# Mutating a nanobody against a bacterial CoA-binding domain-containing protein

The target was a bacterial CoA-binding domain-containing protein.

Target sequence: MAILIDETKRVLVQGITGREGRARTKLMREYGTNVVAGVTPGKAGQTVLGVRVFNTPQDAVKAVGSIDISVLFVPADWD

Starting nanobody, numbered sequentially rather than by an antibody scheme: DVQLQASGGGSVQAGGSLRLSCVASQNVVSTYLMGWYRQVPGSQRERVALISDDVTYYAGSVEGRFTISRDNAKNSIYLQMNNLKPEDSAVYYCRAGWSNSYWGQGTQVTVSS

Structure prediction before any mutation:
């Protein structure tokens, strides 16, 4: 699957610590996508593939500045 | 504990509109994944729309007709339902959370042809 977001965009990944979030973050970073922060409620202080994880999008913005694109990988039981 | 109160359901004719509201008892709308589900008796709840921060998702059957939104100051989310069809008839539930989740009691939507 092609990575659609080029390196000029500052990307926030919601749900980054889940299986899909980790897998997609790996692919995005291998493509050169600028993933500047991740968000998973309750997981602040972790890192995923070198990306800092925050509890909320607001906390992420305070720490890393502006976000151009936010993507969401929902927990599996939300399908 | 978070309590969710859904309201705004009712009966309308096909082609009509309704606006659902969900008020949370705590300030969770700005921080958690929120959404609307619906259920017809005898079926599993169906995901209708989700919102987290500024990212939205819609089920294909409602995209272009339904709009989810939030008002952080009122601790609420909404579902604007336009061009309603009989197959939209269901009990609608709001949901909040992430790893743990909370459900409101439902609000009935009935669309007559």
């Amino acid at each position: 699957m092609a990575i659609l977001i080029d390196e000029t965009k500052r990307v926030l990944v919601q749900g980054i610590t889940g299986r899909e979030g980790r897998a997609r973050t790996k692919l995005m970073r291998e493509y050169g996508t600028n993933v500047v922060a991740g968000v998973t409620p309750g997981k602040a202080g972790q890192t995923v593939l070198g990306v800092r994880v925050f509890n909320t999008p607001q906390d992420a913005v305070k720490a890393v500045g502006s976000i151009d694109i936010s993507v969401l990988f929902v927990p599996a039981d939300w399908d | 504990d978070v309590q969710l109160q859904a309201s705004g359901g009712g009966s309308v004719q096909a082609g009509g509109s309704l606006r659902l509201s969900c008020v949370a008892s705590q300030n969770v709308v700005s921080t958690y994944l929120m959404g609307w589900y619906r259920q017809v008796p005898g079926s599993q709840r169906e995901r209708v729309a989700l919102i987290s921060d500024d990212v939205t998702y819609y089920a294909g059957s409602v995209e272009g007709r339904f709009t989810i939104s939030r008002d952080n100051a009122k601790n609420s989310i909404y579902l604007q339902m336009n061009n309603l069809k009989p197959e939209d008839s269901a009990v609608y539930y709001c949901r909040a959370g992430w790893s743990n989740s909370y459900w409101g009691q439902g609000t009935q939507v009935t669309v007559s042809s």

All structures and effects on binding were computed from a model's assessment of the interface, not measured.

## Y57Q

Binder Y57, in CDR2, had no consistent contact with the target. When it became glutamine, predicted binding went up.

Q57 lay against target L72 and hydrogen-bonded to its backbone, although binder Y32, R47 and W98 each gave up a contact. The flexible amide probably reached this target strand more easily than the rigid ring. This variant became the parent sequence, the base for further mutations.

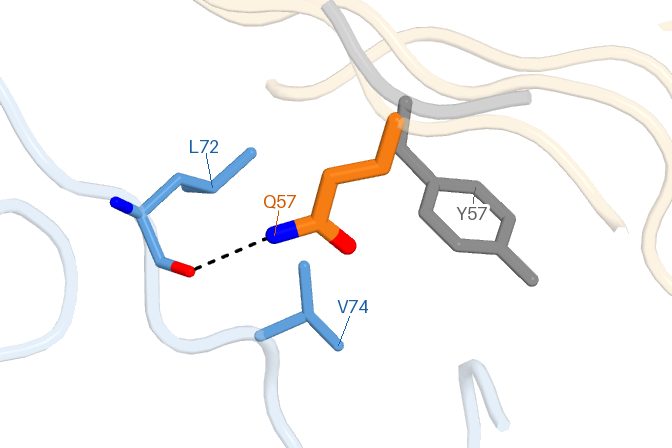
Y57Q beside target L72 and V74, with the old side chain gray, the new one orange and target residues blue. Here and below, any dashes link polar atoms that lie close in one sampled model; a bond that most other predictions lack is treated as absent in the text.

## R95K

Binder R95, in CDR3, formed a salt bridge with target D77, hydrogen-bonded to its backbone and rested against target W78. With lysine here, the binder was predicted to bind far less strongly.

The complex could not be modelled with confidence. Lysine kept the positive charge, so arginine's reach and flat, hydrogen-bonding tip probably mattered too. The parent sequence kept R95.

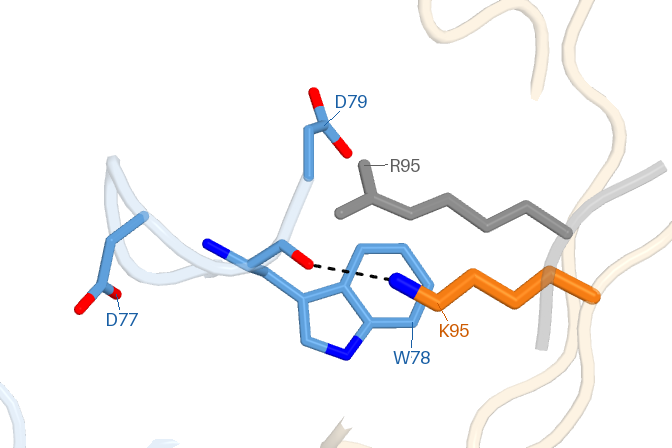
R95K with target D77, W78 and D79.

## G35V

Binder G35, in CDR1, only grazed target W78. The computed effect of G35V was strongly unfavorable for binding.

V35 pressed against target W78, but binder Y37 lost its packing there, and binder L33 and L50 lost target V74. Despite some gains elsewhere, the added bulk seemed to disrupt the fit around the tryptophan. The mutation was dropped.

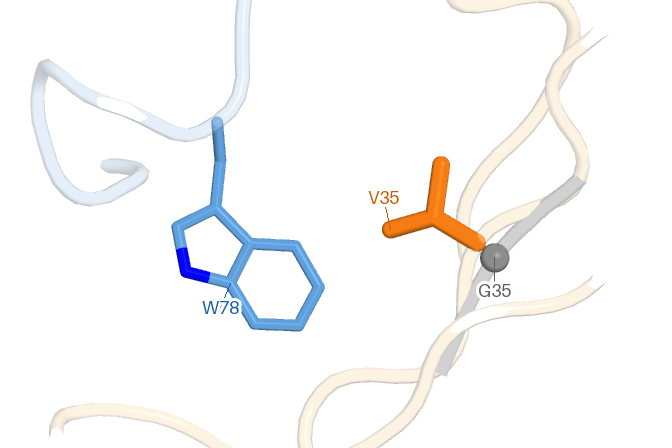
G35V with target W78.

## S101T

Binder S101, in CDR3, also made only glancing contact with target W78. When it became threonine, predicted binding stayed about level.

T101 made fuller contact with that tryptophan, presumably through its extra methyl group, but this brought no clear benefit. The parent sequence kept serine.

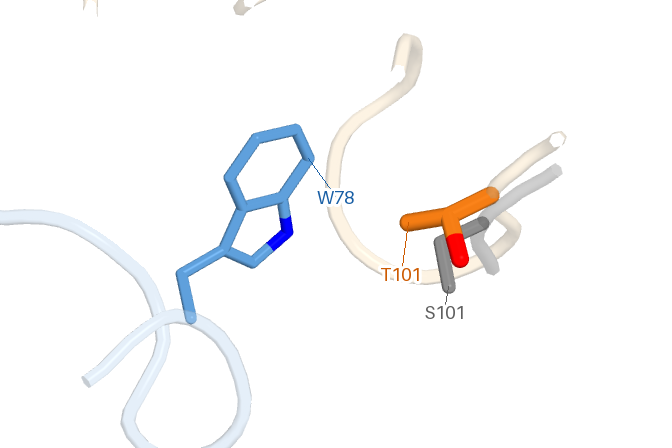
S101T with target W78.

## T31V/L33F/S52D

In the binder's CDR1, T31 touched target T56, and L33 touched target V74 and W78. In CDR2, S52 hydrogen-bonded to target Q14 and contacted target L72. Carrying all three mutations, the binder was expected to bind much less strongly.

No reliable binding arrangement emerged. Phenylalanine may have crowded the interface, or aspartate may have buried an unpaired charge, but the mutations could not be judged separately. None was retained.

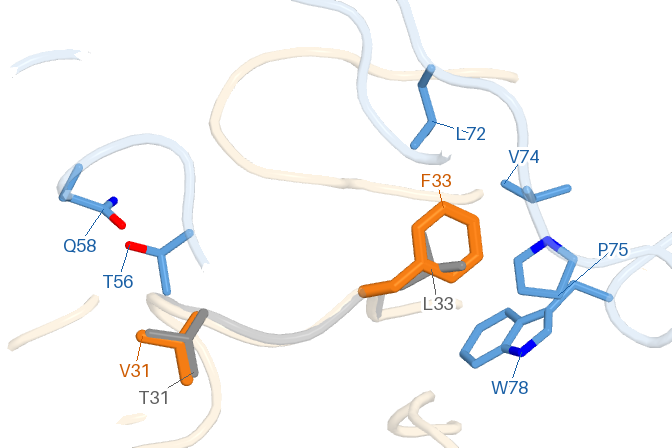
L33F and T31V, overlaid on the parent's pose, with target T56, Q58, L72, V74, P75 and W78.

## V55T

Binder V55, in CDR2, lay against target strand residues S70 and L72. The modelled effect of V55T was roughly neutral.

T55, similar in shape, still touched target L72 and added hydrogen bonds to target Q14 and S70. Those bonds may only have repaid the cost of taking its hydroxyl out of water. Valine stayed.

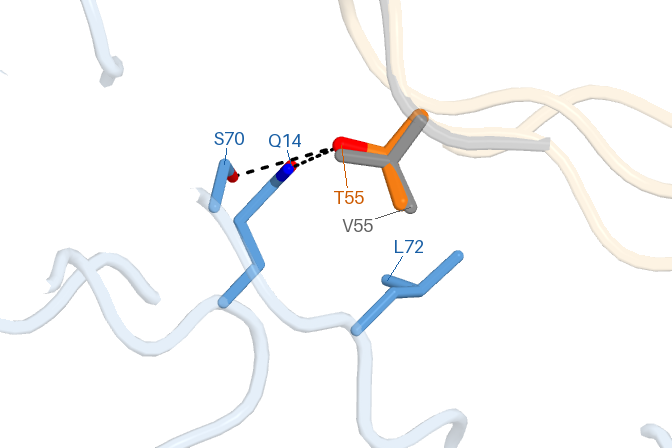
V55T with target Q14, S70 and L72.

## T31S

Binder T31 sat against T56 in a target loop. When it was trimmed to serine, predicted binding stayed essentially put.

S31 kept the same contact, suggesting that threonine's methyl group contributed little. The parent sequence was unchanged.

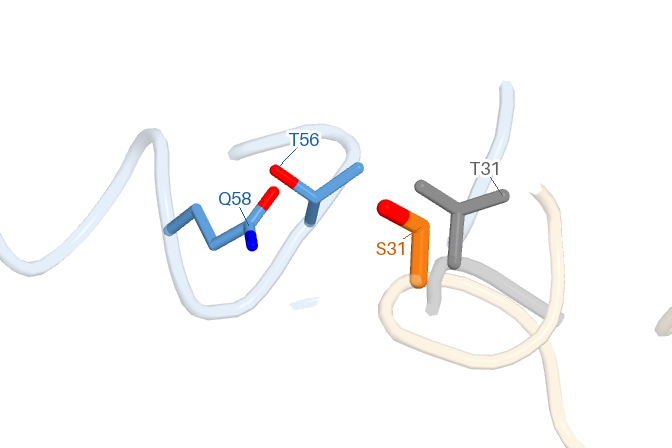
T31S with target T56 and Q58.

## D53Y

Binder D53, in CDR2, touched P57 in a target helix. With tyrosine in its place, the binder was predicted to bind more strongly.

Y53 kept that contact and reached target L12. An aromatic ring probably suited these nonpolar residues better than a short, charged side chain. Binder R47 also regained a hydrogen bond to the target W78 backbone, and binder D54 formed one to target S70, while binder L50 lost target V74. D53Y joined Y57Q in the parent sequence.

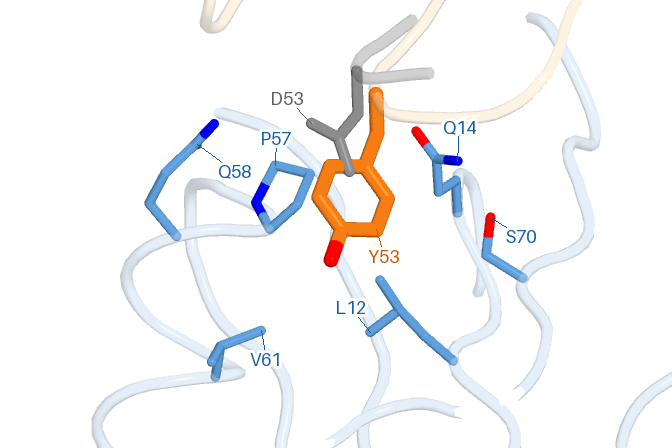
D53Y with target L12, Q14, P57, Q58, V61 and S70.

## Y32H/D54G/N100K

Binder Y32 in CDR1 and N100 in CDR3 had no stable target contacts, whereas D54 in CDR2 hydrogen-bonded to target S70. The computed effect of the three mutations together was favorable.

The new residues did little directly: H32 brushed target P41, G54 brushed target S70, and K100 found no lasting partner. However, binder Y53 gained contact with target I67 and a backbone hydrogen bond to target Q14. Binder L50 recovered target V74, while binder Q57 lost its bond to target L72.

Glycine may have let CDR2 settle more closely, though no single mutation could be credited. All three entered the parent sequence.

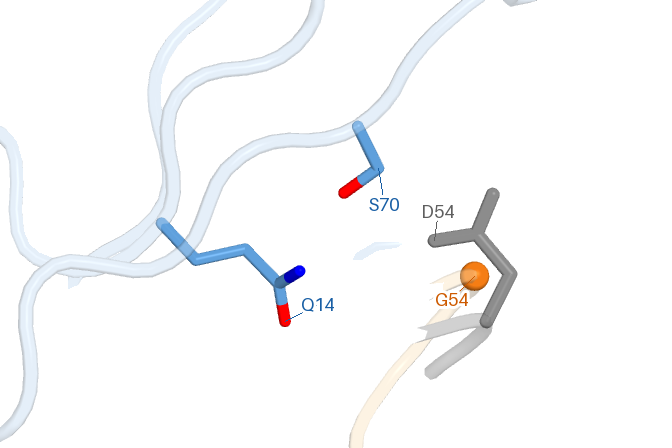
D54G with target Q14 and S70.

## Y53G/W98Y/S99D

Binder Y53 now touched target L12, P57 and I67, with backbone hydrogen bonds to target Q14 and S70. In CDR3, binder W98 contacted target Q14, G15, P41, L72 and P75 and made a backbone hydrogen bond to target W78, while binder S99 skimmed target D77. When all three were mutated, predicted binding fell sharply.

G53 made only faint contacts, and Y98 kept just target G15, P41 and P75. D99 gained a salt bridge with target K43, but the loss of aromatic surface probably outweighed it. The variant was set aside.

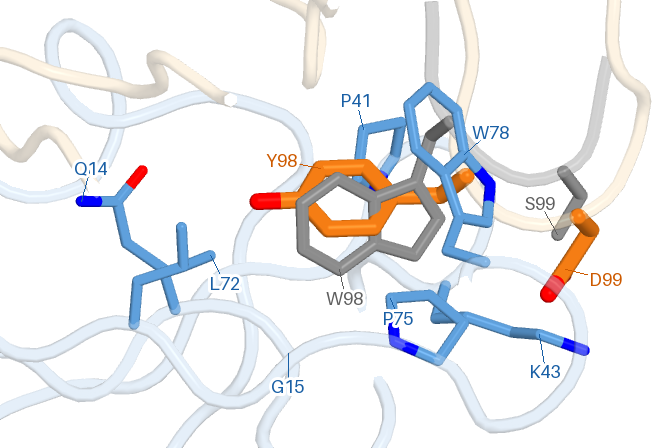
W98Y and S99D with target Q14, G15, P41, K43, L72, P75 and W78.

## R95I

Binder R95 still held target D77 through a salt bridge and a hydrogen bond, and leaned on target W78. With isoleucine here, the binder was expected to bind less strongly.

I95 kept the tryptophan contact but lost both links to target D77, and binder R47 lost its bond to the target W78 backbone. Retained nonpolar packing may explain why the setback was milder than with lysine, although the parent sequences differed. Arginine stayed.

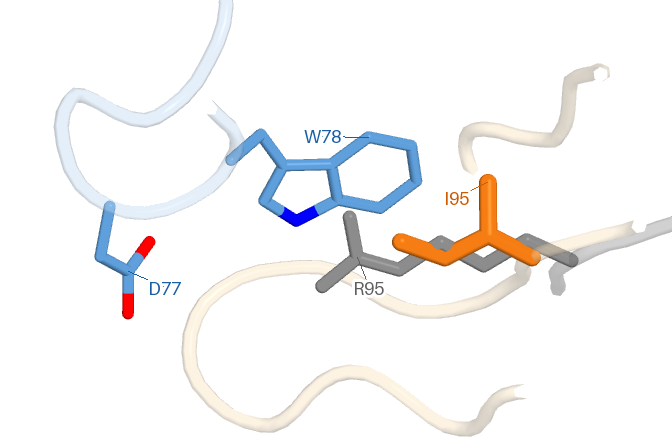
R95I with target D77 and W78.

## G97T

Binder G97, in CDR3, scarcely reached target W78. The modelled effect of G97T was highly unfavorable.

T97 met the tryptophan directly, but binder Y37 and R47 lost their hydrogen bonds to its backbone, and Y37 lost its packing as well. New contacts with target Q14, L72 and V74 did not compensate. As at binder position 35, glycine apparently left room that target W78 needed, and it was retained.

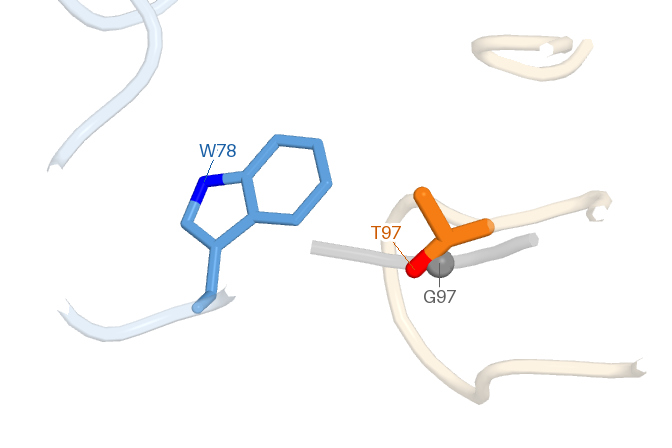
G97T with target W78.

## S30D/T31F/Y53D

Binder S30, in CDR1, made a backbone hydrogen bond to target Q58. Binder T31 touched target T56, and binder Y53 covered target L12, P57 and I67. When the three mutations were combined, predicted binding dropped steeply.

Neither D30 nor F31 held a stable contact. D53 kept only target P57, also losing the backbone bonds to target Q14 and S70. Reversing the earlier D53Y gain was a likely contributor, but the CDR1 changes could have shared the blame. The parent sequence stood.

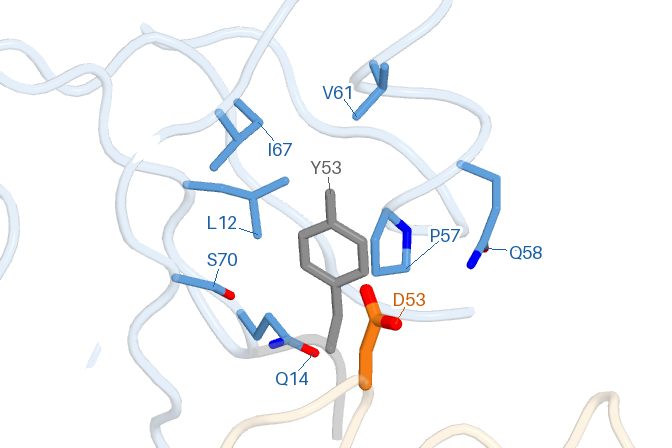
Y53D with target L12, Q14, P57, Q58, V61, I67 and S70.

## Y53S

Here binder Y53, which spanned target L12, P57 and I67, was mutated alone. With serine, the binder was predicted to bind far less strongly.

S53 retained target P57 and the backbone bond to target Q14, but lost target L12, I67 and S70. Contacts also shifted in CDR1 and CDR3. Serine was probably too small and polar to cover the nonpolar patch, and it was not kept.

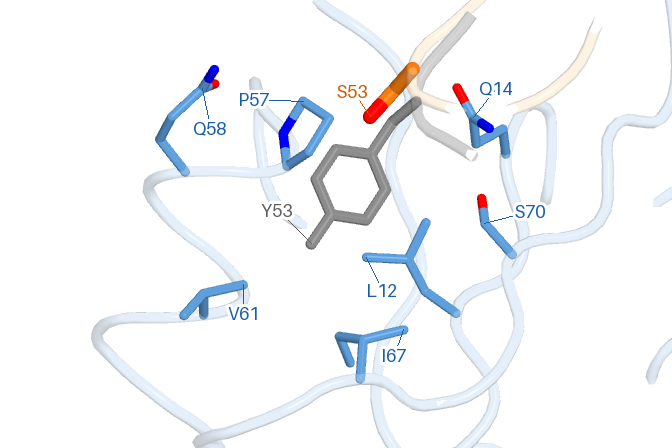
Y53S with target L12, Q14, P57, Q58, V61, I67 and S70.

## W98Y

Binder W98 nestled among target Q14, G15, P41, L72 and P75, with a backbone hydrogen bond to target W78. The computed effect of W98Y alone was strongly unfavorable.

Y98 lay among the same residues and gained a hydrogen bond to target Q14, but the backbone bond disappeared. Binder Y53, V55 and S101 lost contact with target I67, V71 and W78, respectively. The smaller ring may have filled the site less well and shifted the wider interface. Tryptophan stayed.

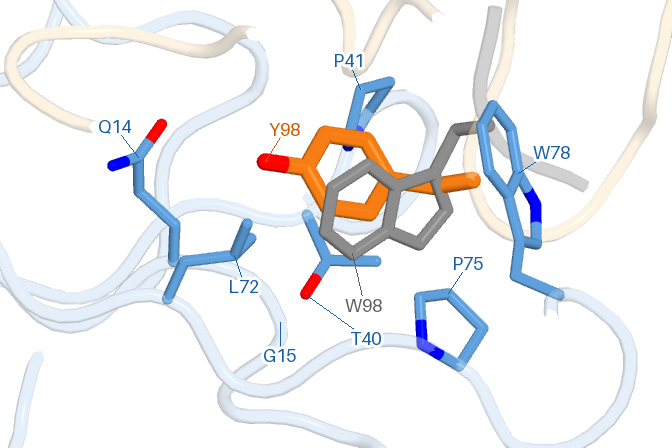
W98Y with target Q14, G15, T40, P41, L72, P75 and W78.

## R95N

Binder R95 linked CDR3 to target D77 and W78. When it became asparagine, predicted binding went down markedly.

The model found no dependable placement for the binder, so new contacts could not be assigned. Short, neutral and polar, asparagine probably supplied neither arginine's bonding nor isoleucine's packing. The mutation was discarded.

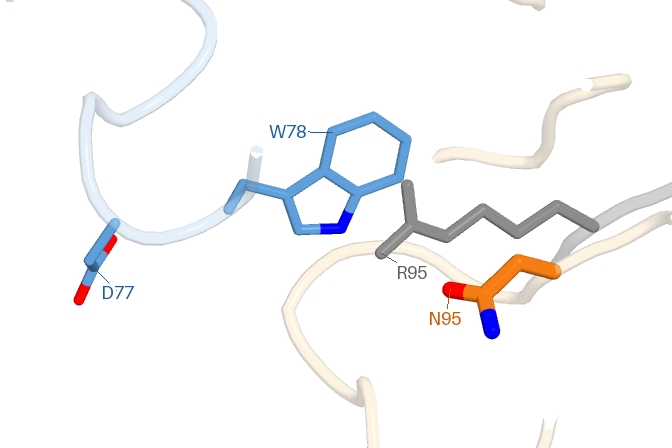
R95N with target D77 and W78.

## Y53T

Binder Y53 combined its contacts on target L12, P57 and I67 with backbone hydrogen bonds to target Q14 and S70. With threonine here, the binder was expected to bind much less strongly.

T53 preserved both bonds and the target P57 contact, yet missed target L12 and I67. This suggested that the ring's reach across the patch provided much of tyrosine's value. The parent sequence kept Y53.

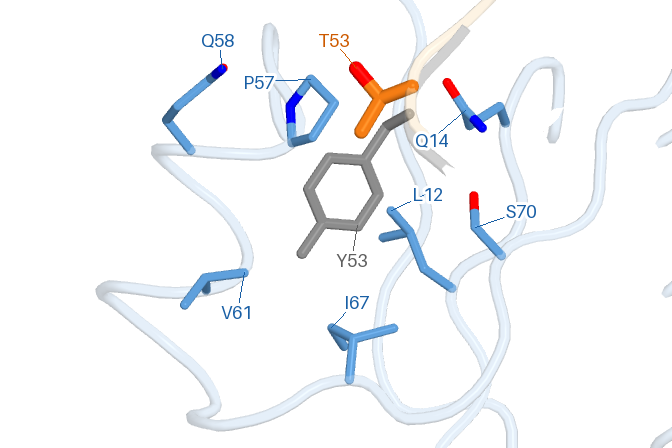
Y53T with target L12, Q14, P57, Q58, V61, I67 and S70.

## Y32H/D53Y/D54G/Y57Q/N100K

The best design overall carried these five mutations. It had a confidently modelled interface and was predicted to bind far better than the starting nanobody.

Final sequence: DVQLQASGGGSVQAGGSLRLSCVASQNVVSTHLMGWYRQVPGSQRERVALISYGVTQYAGSVEGRFTISRDNAKNSIYLQMNNLKPEDSAVYYCRAGWSKSYWGQGTQVTVSS

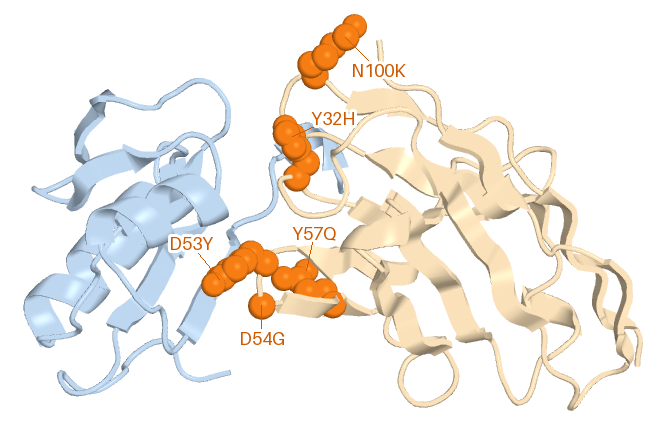
The final complex, with the target pale blue, the binder pale orange and side chains that differ from the start as orange spheres.

## What this target wants from a binder

The predictions favored a binder that surrounded target W78 without crowding it. Binder L33, Y37, L50, R95 and S101 lined this site, while Y37 and R47 hydrogen-bonded to the tryptophan's backbone. Binder R95 and R47 paired with the flanking target acids D77 and D79, respectively. Arginine outperformed every replacement tried at position 95, including lysine.

They also favored two large aromatic side chains on the binder: tyrosine at 53 to span target L12, P57 and I67, and tryptophan at 98 to fit among target Q14, G15, P41, L72 and P75. Glutamine was preferred to tyrosine at binder position 57, although its new contacts did not persist in the final model. Binder H32, G54 and K100 were supported only as a group, and conservative changes at positions 31, 55 and 101 made little difference.

The predictions argued against shrinking either aromatic, replacing binder R95, or putting branched side chains in place of binder G35 and G97. An added hydrogen bond or salt bridge did not ensure better predicted binding, particularly when existing packing was lost along the way.